The target was UPF0102 protein KC503_33610 from Myxococcia.

Target sequence: MPADGPSTHERGRRGEQIAVDLLRQSGYRIVERNYRWAGGEIDIIAAEGDTLCFVEVRTRQDDERGDPLETVSAHKQRQIVRAARLYLADHDVGDSYVRFDVVGIVYEPEPRAVLIRGAFDAPSNW

Starting nanobody (numbered sequentially, not by an antibody scheme): QVQLVESGGGSVQAGGSLRLSCAASGVTFIIVAMGWFRQAPGKQREFVAAIRVGSGSTYYADSVKGRFTITRDNAKNTMYLQMDSLKPEDTAVYYCNALVRITRRIEILYWGQGTQVTVSS

The predicted pose of the binder on its target:
């Protein structure tokens, strides 16, 4: 039984639930959480109207790391896009549009979750 | 900047009622939704109720449907949760939140510090 616990794992679960709460209140429908494959993971897959959204949840994990609202690195974008392709290959999503969103969890000065729709685009040939 | 202050918590016997309030201040953009969540000791935070400002549509967790009523005073940026037929399992810290639209792309969910509700058998 972890005492004051590994805060990194607890923060991850707490951050994901906060992101789910934000998305639901923003009118999204949660489709799947923690979609995993051999090379990566998508935190949340959700629908907003006709758009299927692949959502990356970011929190400050290392105190020296940057703002969770900063642009997602090119490496991370490629990982998310690859995982999204696999998801789409395995699921019939009909005529849905696809978008990549970010939720940044910020605790100071006041706790808040920031949704950024269309935080990055997939490559043109994806 | 946006601050949410919950009030109205307290202790009540099972079968009783309480009314929670959540006042939003410092709002310079549009509030599009407000809601209530709760967390009991040793449990994960769970959804209770929400209201969309524009449509007035309300949503409730199954566990509170028919017993709790969410309303909003548009003029005061204040949301209320009327809690009737309270049960010991409703004991929790209740948090309000507010979803603020900054742009079409960017929305921010703020939440308050919480108010304790204790229902004794």
């Amino acid at each position: 039984m972890p005492a004051d616990g590994p805060s990194t794992h607890e923060r991850g679960r707490r951050g994901e639930q906060i992101a789910v709460d934000l998305l639901r209140q923003s009118g999204y429908r949660i489709v799947e959480r923690n979609y995993r494959w051999a090379g990566g993971e998508i935190d949340i897959i959700a629908a907003e109207g006709d758009t299927l959204c692949f959502v990356e949840v970011r929190t400050r994990q290392d105190d020296e790391r940057g703002d969770p609202l900063e642009t997602v690195s090119a490496h991370k974008q490629r990982q998310i896009v690859r995982a999204a392709r696999l998801y789409l290959a395995d699921h019939d999503v009909g005529d849905s549009y696809v978008r990549f969103d970010v939720v940044g969890i910020v605790y100071e000065p006041e706790p808040r979750a920031v949704l950024i729709r269309g935080a990055f685009d997939a490559p043109s040939n994806w | 900047q946006v601050q949410l202050v919950e009030s109205g918590g307290g202790s009540v016997q099972a079968g009783g009622s309480l009314r929670l309030s959540c006042a939003a201040s410092g709002v310079t953009f549009i509030i599009v939704a407000m809601g209530w969540f709760r967390q009991a000791p040793g449990k994960q935070r769970e959804f209770v109720a929400a209201i969309r400002v524009g449509s007035g549509s309300t949503y409730y967790a199954d566990s509170v449907k028919g017993r709790f009523t969410i309303t909003r005073d548009n003029a005061k940026n204040t949301m209320y949760l009327q809690m009737d037929s309270l049960k010991p399992e409703d004991t929790a810290v209740y948090y309000c939140n507010a979803l603020v639209r900054i742009t079409r792309r960017i929305e921010i969910l703020y939440w308050g510090q919480g108010t304790q509700v204790t229902v004794s058998s």

All structures and changes in binding were predicted by computer, and none was measured experimentally.

## Variant 1: positions 35 and 107

The nanobody received asparagine in place of Gly35 and histidine in place of Glu107. Gly35, in CDR1, had grazed target Gln25. Glu107, in CDR3, had made a salt bridge with target Arg117, a hydrogen bond to Ser26 and a backbone pairing with Leu115.

A large loss was predicted, and the starting design remained the baseline. The variant could not be placed reliably on the target; losing the acid or crowding position 35 may have been responsible.

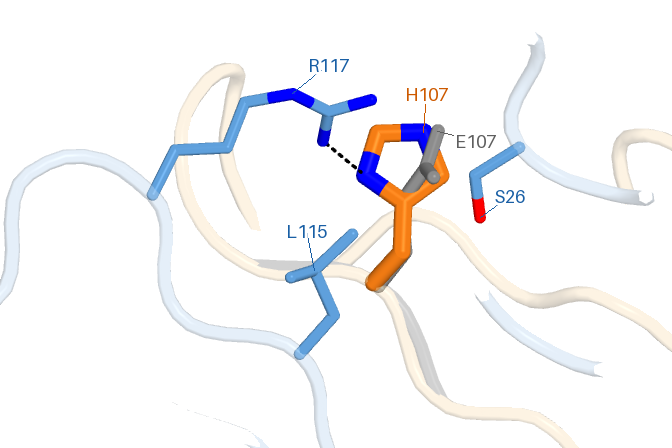
Histidine (orange) in place of Glu107 (gray), with target Ser26, Leu115 and Arg117 in blue. The close-ups each come from a single predicted structure, whose polar contacts are dashed; the description keeps to bonds found in a majority of the models.

## Variant 2: positions 52 and 109

This variant had tryptophan in place of Arg52 and methionine in place of Leu109. Arg52, in CDR2, had hydrogen-bonded to the backbone of target Gln25. Leu109, in CDR3, had rested against target Leu22 and paired backbones with Ala113.

A predicted gain made this the baseline. Met109 kept leucine's contacts, while Trp52 only brushed target Gln25 and Gly27, so the contacts offered no clear explanation.

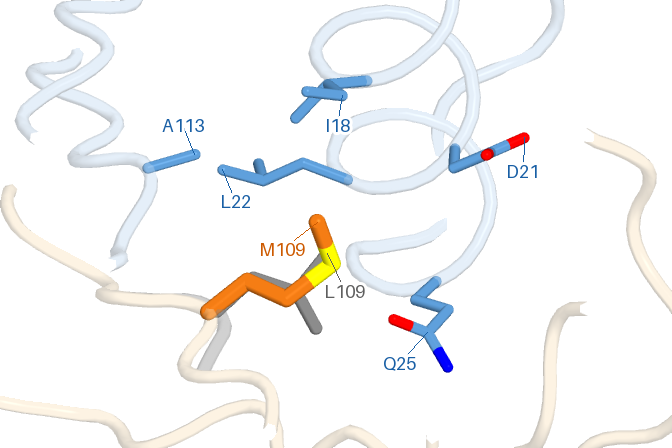
Methionine in place of Leu109, with target Leu22, Gln25 and Ala113.

## Variant 3: positions 50 and 99

Lysine went in place of Ala50 in CDR2, and arginine in place of Leu99 in CDR3. Ala50 had scarcely reached target Gln25, whereas Leu99 had lain against Gln25 and Ser26.

The pair was dropped after a large predicted loss. No dependable binding arrangement emerged, perhaps because two long, positive side chains could not fit around target Gln25.

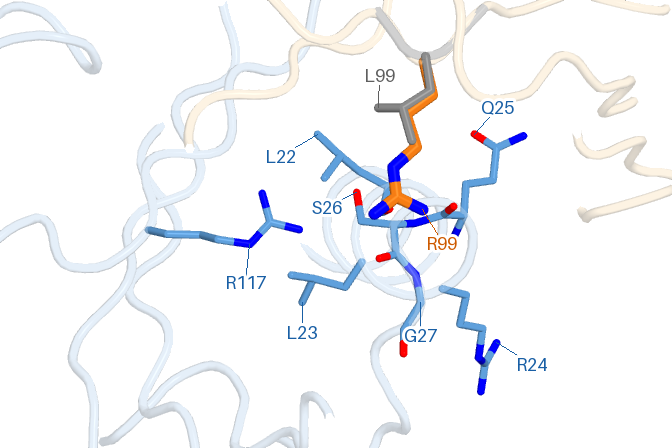
Arginine in place of Leu99, overlaid on the baseline pose, with target Leu22, Gln25 and Ser26.

## Variant 4: positions 52 and 99

Next came threonine in place of Trp52 and histidine in place of Leu99. The tryptophan had skimmed target Gln25 and Gly27, and the leucine had contacted Gln25 and Ser26.

The predicted loss was large. Thr52 had no stable partner, but His99 touched target Leu22 and hydrogen-bonded to Gln25 and Ser26. Elsewhere, the binder gained packing against target Ile116 but lost it against Arg112 and Ile18. The extra hydrogen bonds apparently did not compensate.

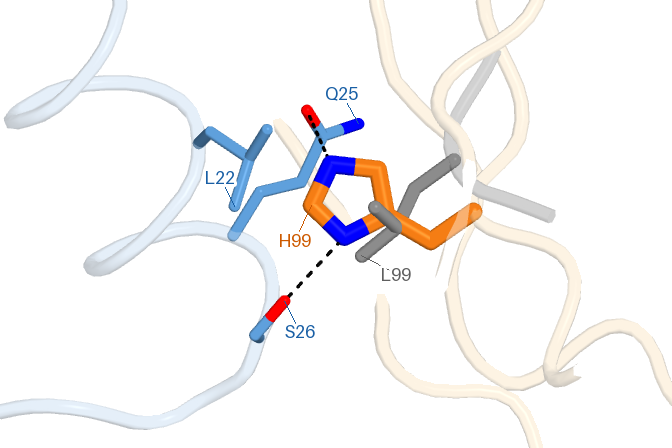
Histidine in place of Leu99, with target Leu22, Gln25 and Ser26.

## Variant 5: positions 52 and 57

Arginine returned in place of Trp52, which had lightly touched target Gln25 and Gly27. Isoleucine went in place of Ser57, a CDR2 residue without a consistent target contact.

Together they produced a predicted loss. Arg52 recovered its bond to the target Gln25 backbone, and binder Met109 also reached Gln25, while Ile57 stayed unengaged. This suggested a preference for tryptophan at 52, although Ile57 could have contributed.

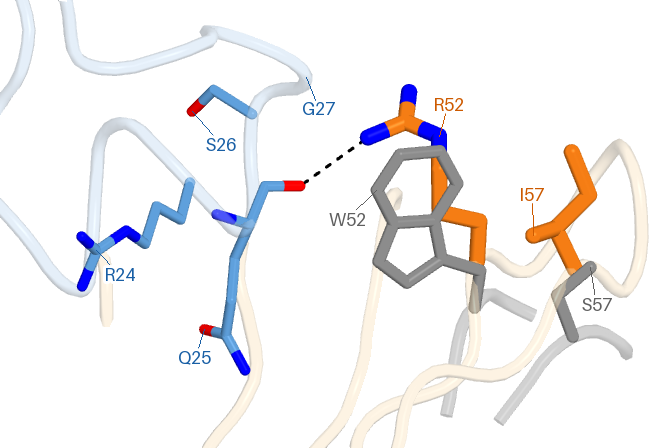
Arginine in place of Trp52 and isoleucine in place of Ser57, with target Arg24 through Gly27.

## Variant 6: position 33

The only substitution was serine in place of Ala33, a CDR1 residue just within reach of target Gln25.

It brought a predicted gain and joined the baseline. Ser33 hydrogen-bonded to Gln25, binder Trp52 bonded to that residue's backbone, and binder Met109 settled against it. One added hydroxyl seemed to organize several contacts around the glutamine, outweighing a close approach between the positive charges of binder Arg101 and target Arg117.

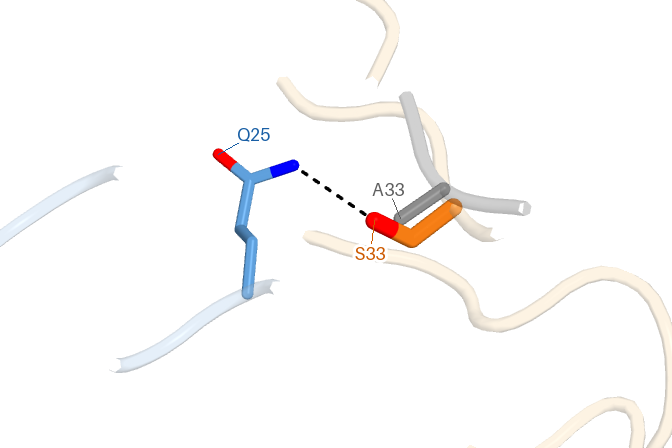
Serine in place of Ala33, with target Gln25.

## Variant 7: positions 97 and 110

CDR3 took leucine in place of Asn97 and phenylalanine in place of Tyr110. Asn97 had hydrogen-bonded to target Gln25, and Tyr110 had leaned on target Arg112.

A large predicted loss followed. Phe110 preserved the Arg112 contact, but Leu97 hardly met Gln25, and binder Met109 lost its packing there. The missing amide was the likelier cause, since leucine's side chain cannot form hydrogen bonds.

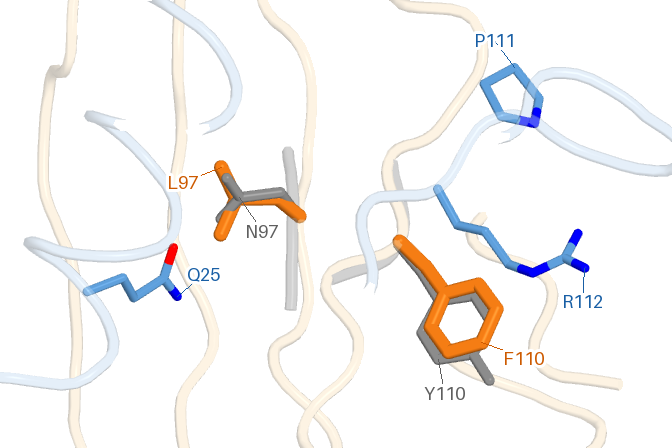
Leucine in place of Asn97 and phenylalanine in place of Tyr110, with target Gln25, Pro111 and Arg112.

## Variant 8: positions 100 and 107

Isoleucine was put in place of Val100, which had no lasting target contact, and aspartate in place of Glu107, which had engaged target Ser26, Leu115 and Arg117.

Both entered the baseline with a predicted gain. Ile100 remained unengaged, while Asp107 kept all of glutamate's interactions and added packing against Leu115. The shorter acid may have fitted more snugly, though its effect was not separated from that of Ile100.

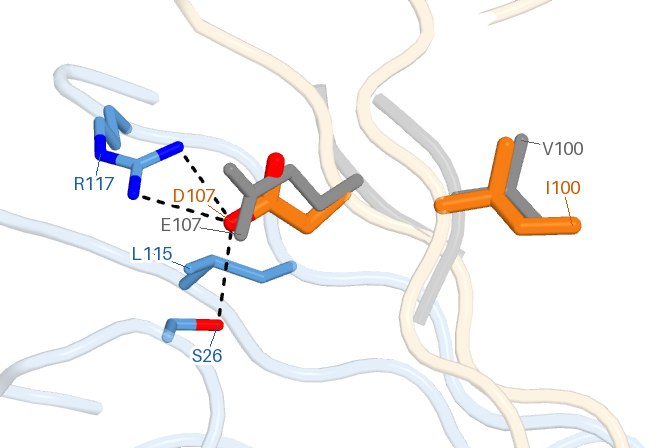
Aspartate in place of Glu107 and isoleucine in place of Val100, with target Ser26, Leu115 and Arg117.

## Variant 9: positions 35 and 107

This variant combined aspartate in place of Gly35 with glutamine in place of Asp107. Gly35 had bordered target Gln25, and Asp107 had held target Ser26, Leu115 and Arg117.

The result was a large predicted loss, with no trustworthy model of the complex. Neutral glutamine could not form the salt bridge, and aspartate may have forced a charge into a tight space.

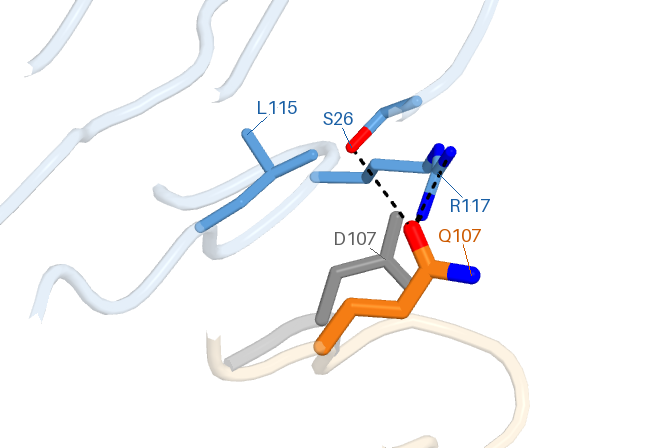
Glutamine in place of Asp107, with target Ser26, Leu115 and Arg117.

## Variant 10: positions 99 and 105

Phenylalanine stood in place of Leu99, and proline in place of Arg105. Leu99 had by now nestled against target Leu22, Gln25 and Ser26, while Arg105 had paired backbones with target Arg117.

The predicted loss was again large, and the binder's placement was uncertain. The aromatic ring may have been too bulky, and proline, which restricts the backbone and lacks an amide hydrogen, may have disrupted CDR3's pairing.

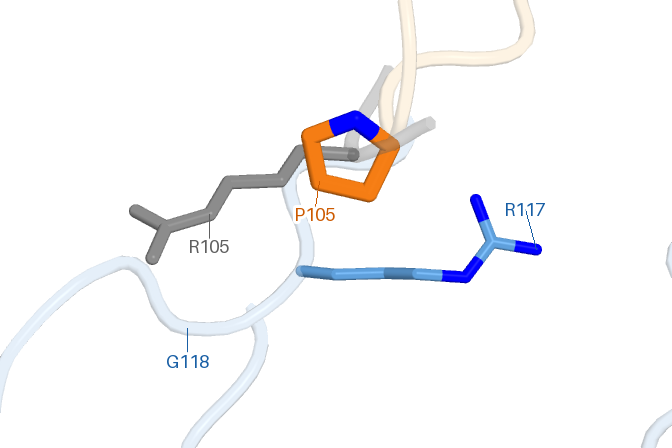
Proline in place of Arg105, overlaid on the baseline pose, with target Arg117 and Gly118.

## Variant 11: positions 33 and 99

The substitutions were threonine in place of Ser33 and tyrosine in place of Leu99. Ser33 had bonded to target Gln25's side chain and backbone; Leu99 had covered target Leu22, Gln25 and Ser26.

They gave a large predicted loss. Tyr99 retained leucine's partners, but Thr33 only grazed Gln25, and binder Trp52 lost its hold there. Added bulk probably disturbed this cluster, despite new contacts elsewhere.

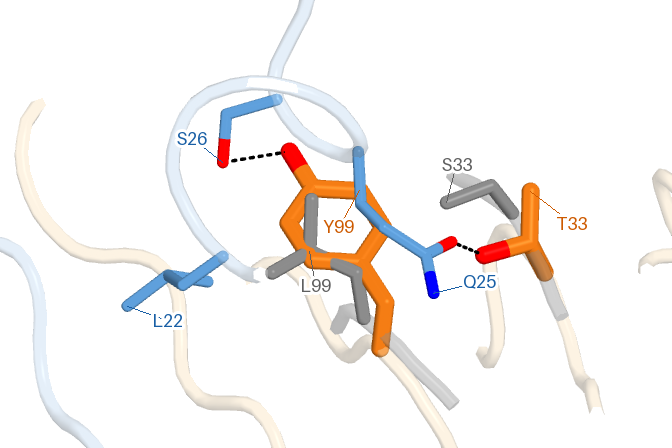
Threonine in place of Ser33 and tyrosine in place of Leu99, with target Leu22, Gln25 and Ser26.

## Variant 12: positions 108 and 109

Methionine went in place of Ile108, which had contacted target Arg112 and Val114. Threonine went in place of Met109, which had touched target Leu22 and Gln25 and paired with Ala113.

Here too a large loss was predicted. Met108 kept only Val114, and Thr109 added a bond to the Ala113 backbone but relinquished Gln25. Binder Ser33, Tyr110 and Trp111 also lost contacts, suggesting that this nonpolar stretch helped seat the wider interface.

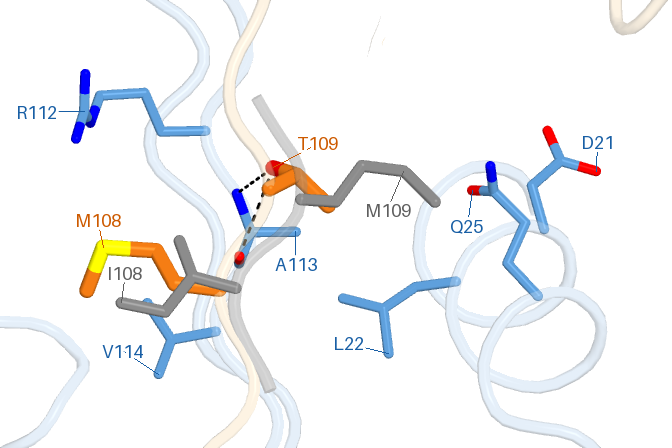
Methionine in place of Ile108 and threonine in place of Met109, with target Leu22, Gln25 and Arg112 through Val114.

## Variant 13: positions 107 and 110

Serine in place of Asp107 accompanied histidine in place of Tyr110. The aspartate had engaged target Ser26, Leu115 and Arg117, and the tyrosine had rested on target Arg112.

The variant showed a large predicted loss, and the binder shifted. Ser107 exchanged the salt bridge for a hydrogen bond and lost Ser26, while His110 found no regular partner. Either substitution could have loosened CDR3.

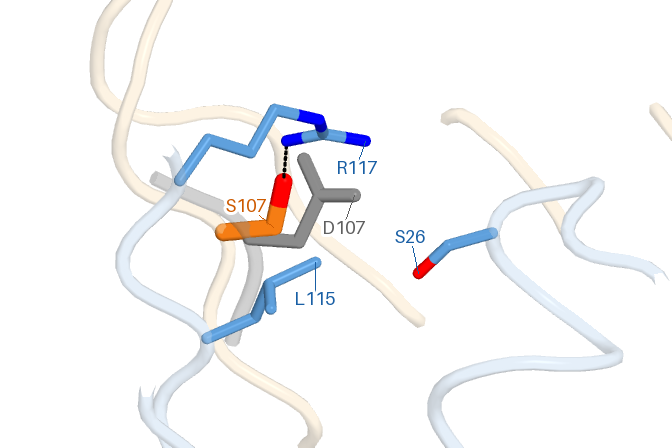
Serine in place of Asp107, with target Ser26, Leu115 and Arg117.

## Variant 14: positions 35 and 107

Serine was tried in place of Gly35, which had skimmed target Gln25, with threonine in place of Asp107, the partner of target Ser26, Leu115 and Arg117.

A loss was predicted. Ser35 bonded to Gln25, but binder Ser33 and Trp52 lost their bonds to it, possibly through competition. Thr107 kept Leu115 and hydrogen-bonded to Arg117, which probably did not repay the lost salt bridge and Ser26 bond.

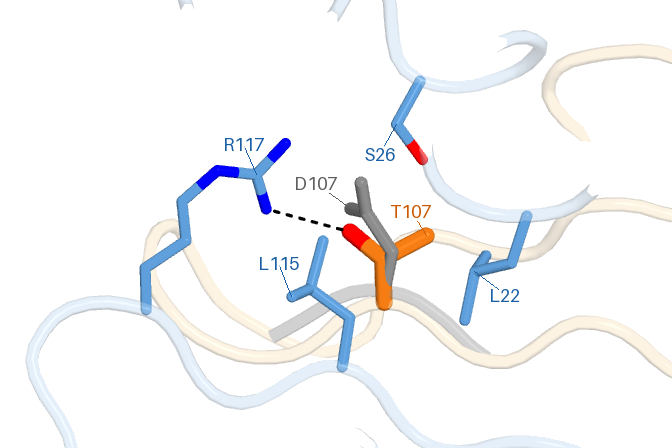
Threonine in place of Asp107, with target Leu22, Ser26, Leu115 and Arg117.

## Variant 15: position 108

The single substitution was arginine in place of Ile108, which had lain against target Arg112 and Val114.

It caused a predicted loss. The binder adopted a different pose, with Arg108 bonding to target Tyr97 and the backbone of target Asp95. A positive charge beside target Arg112 plausibly disfavored the original arrangement.

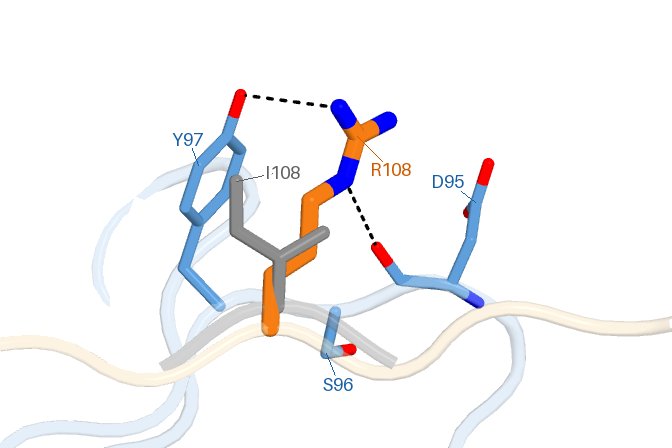
Arginine in place of Ile108, with the baseline binder overlaid on the new pose beside target Asp95, Ser96 and Tyr97.

## Variant 16: positions 33 and 101

Glycine went in place of Ser33, which had hydrogen-bonded to target Gln25, and isoleucine in place of Arg101, which had sat near the similarly charged target Arg117.

The predicted loss was large. Neither new residue consistently touched the target, and binder Trp52 and Leu99 lost contacts. Removing the hydroxyl may have cost more than relieving the repulsion returned, although Ile101 could itself have been harmful.

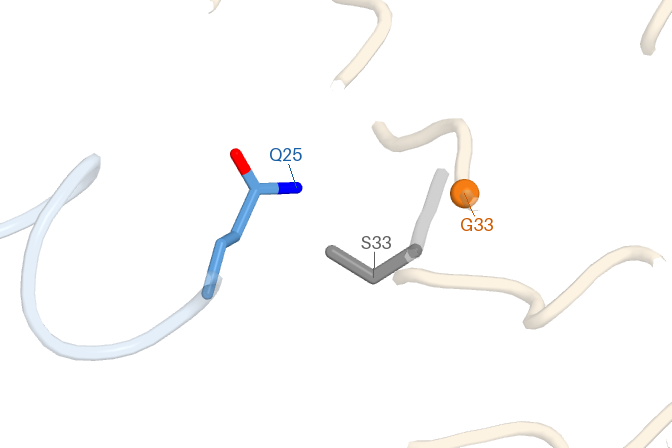
Glycine in place of Ser33, with target Gln25.

## What the predictions favored

Variant 8 was the best design, with a large predicted gain over the start. It carried Ser33, Trp52, Ile100, Asp107 and Met109.

Final sequence: QVQLVESGGGSVQAGGSLRLSCAASGVTFIIVSMGWFRQAPGKQREFVAAIWVGSGSTYYADSVKGRFTITRDNAKNTMYLQMDSLKPEDTAVYYCNALIRITRRIDIMYWGQGTQVTVSS

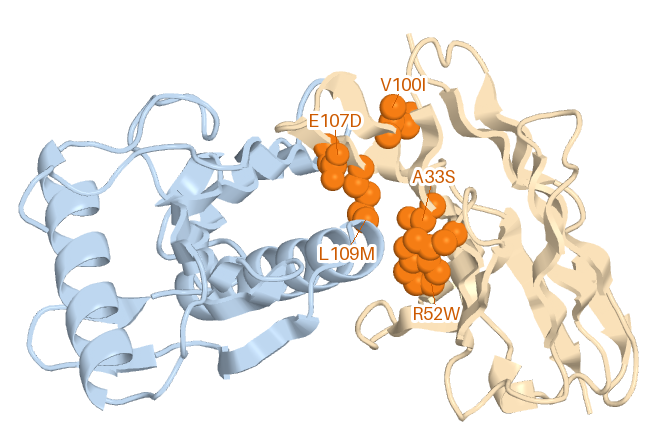
The final complex, with the target pale blue, the binder pale orange and side chains differing from the start as orange spheres.

The predictions favored a binder that surrounded Gln25 on the target helix. That meant a small hydroxyl at binder position 33, an amide at 97, leucine at 99, and probably tryptophan at 52 and a long nonpolar side chain at 109. Only Ser33's benefit was shown in isolation.

They also favored CDR3 pairing with the target strand from Ala113 to Arg117 through the backbones of binder residues 105, 107 and 109. An acid at 107, apparently best as aspartate, complemented target Arg117 and Ser26, while isoleucine at 108 and an aromatic ring at 110 covered target Arg112.

Substitutions to avoid, mostly inferred from paired changes, included enlarging Gly35, putting rings or a positive charge at 99, introducing proline at 105, neutralizing 107 and placing arginine at 108. New hydrogen bonds brought no predicted gain when the surrounding contacts gave way.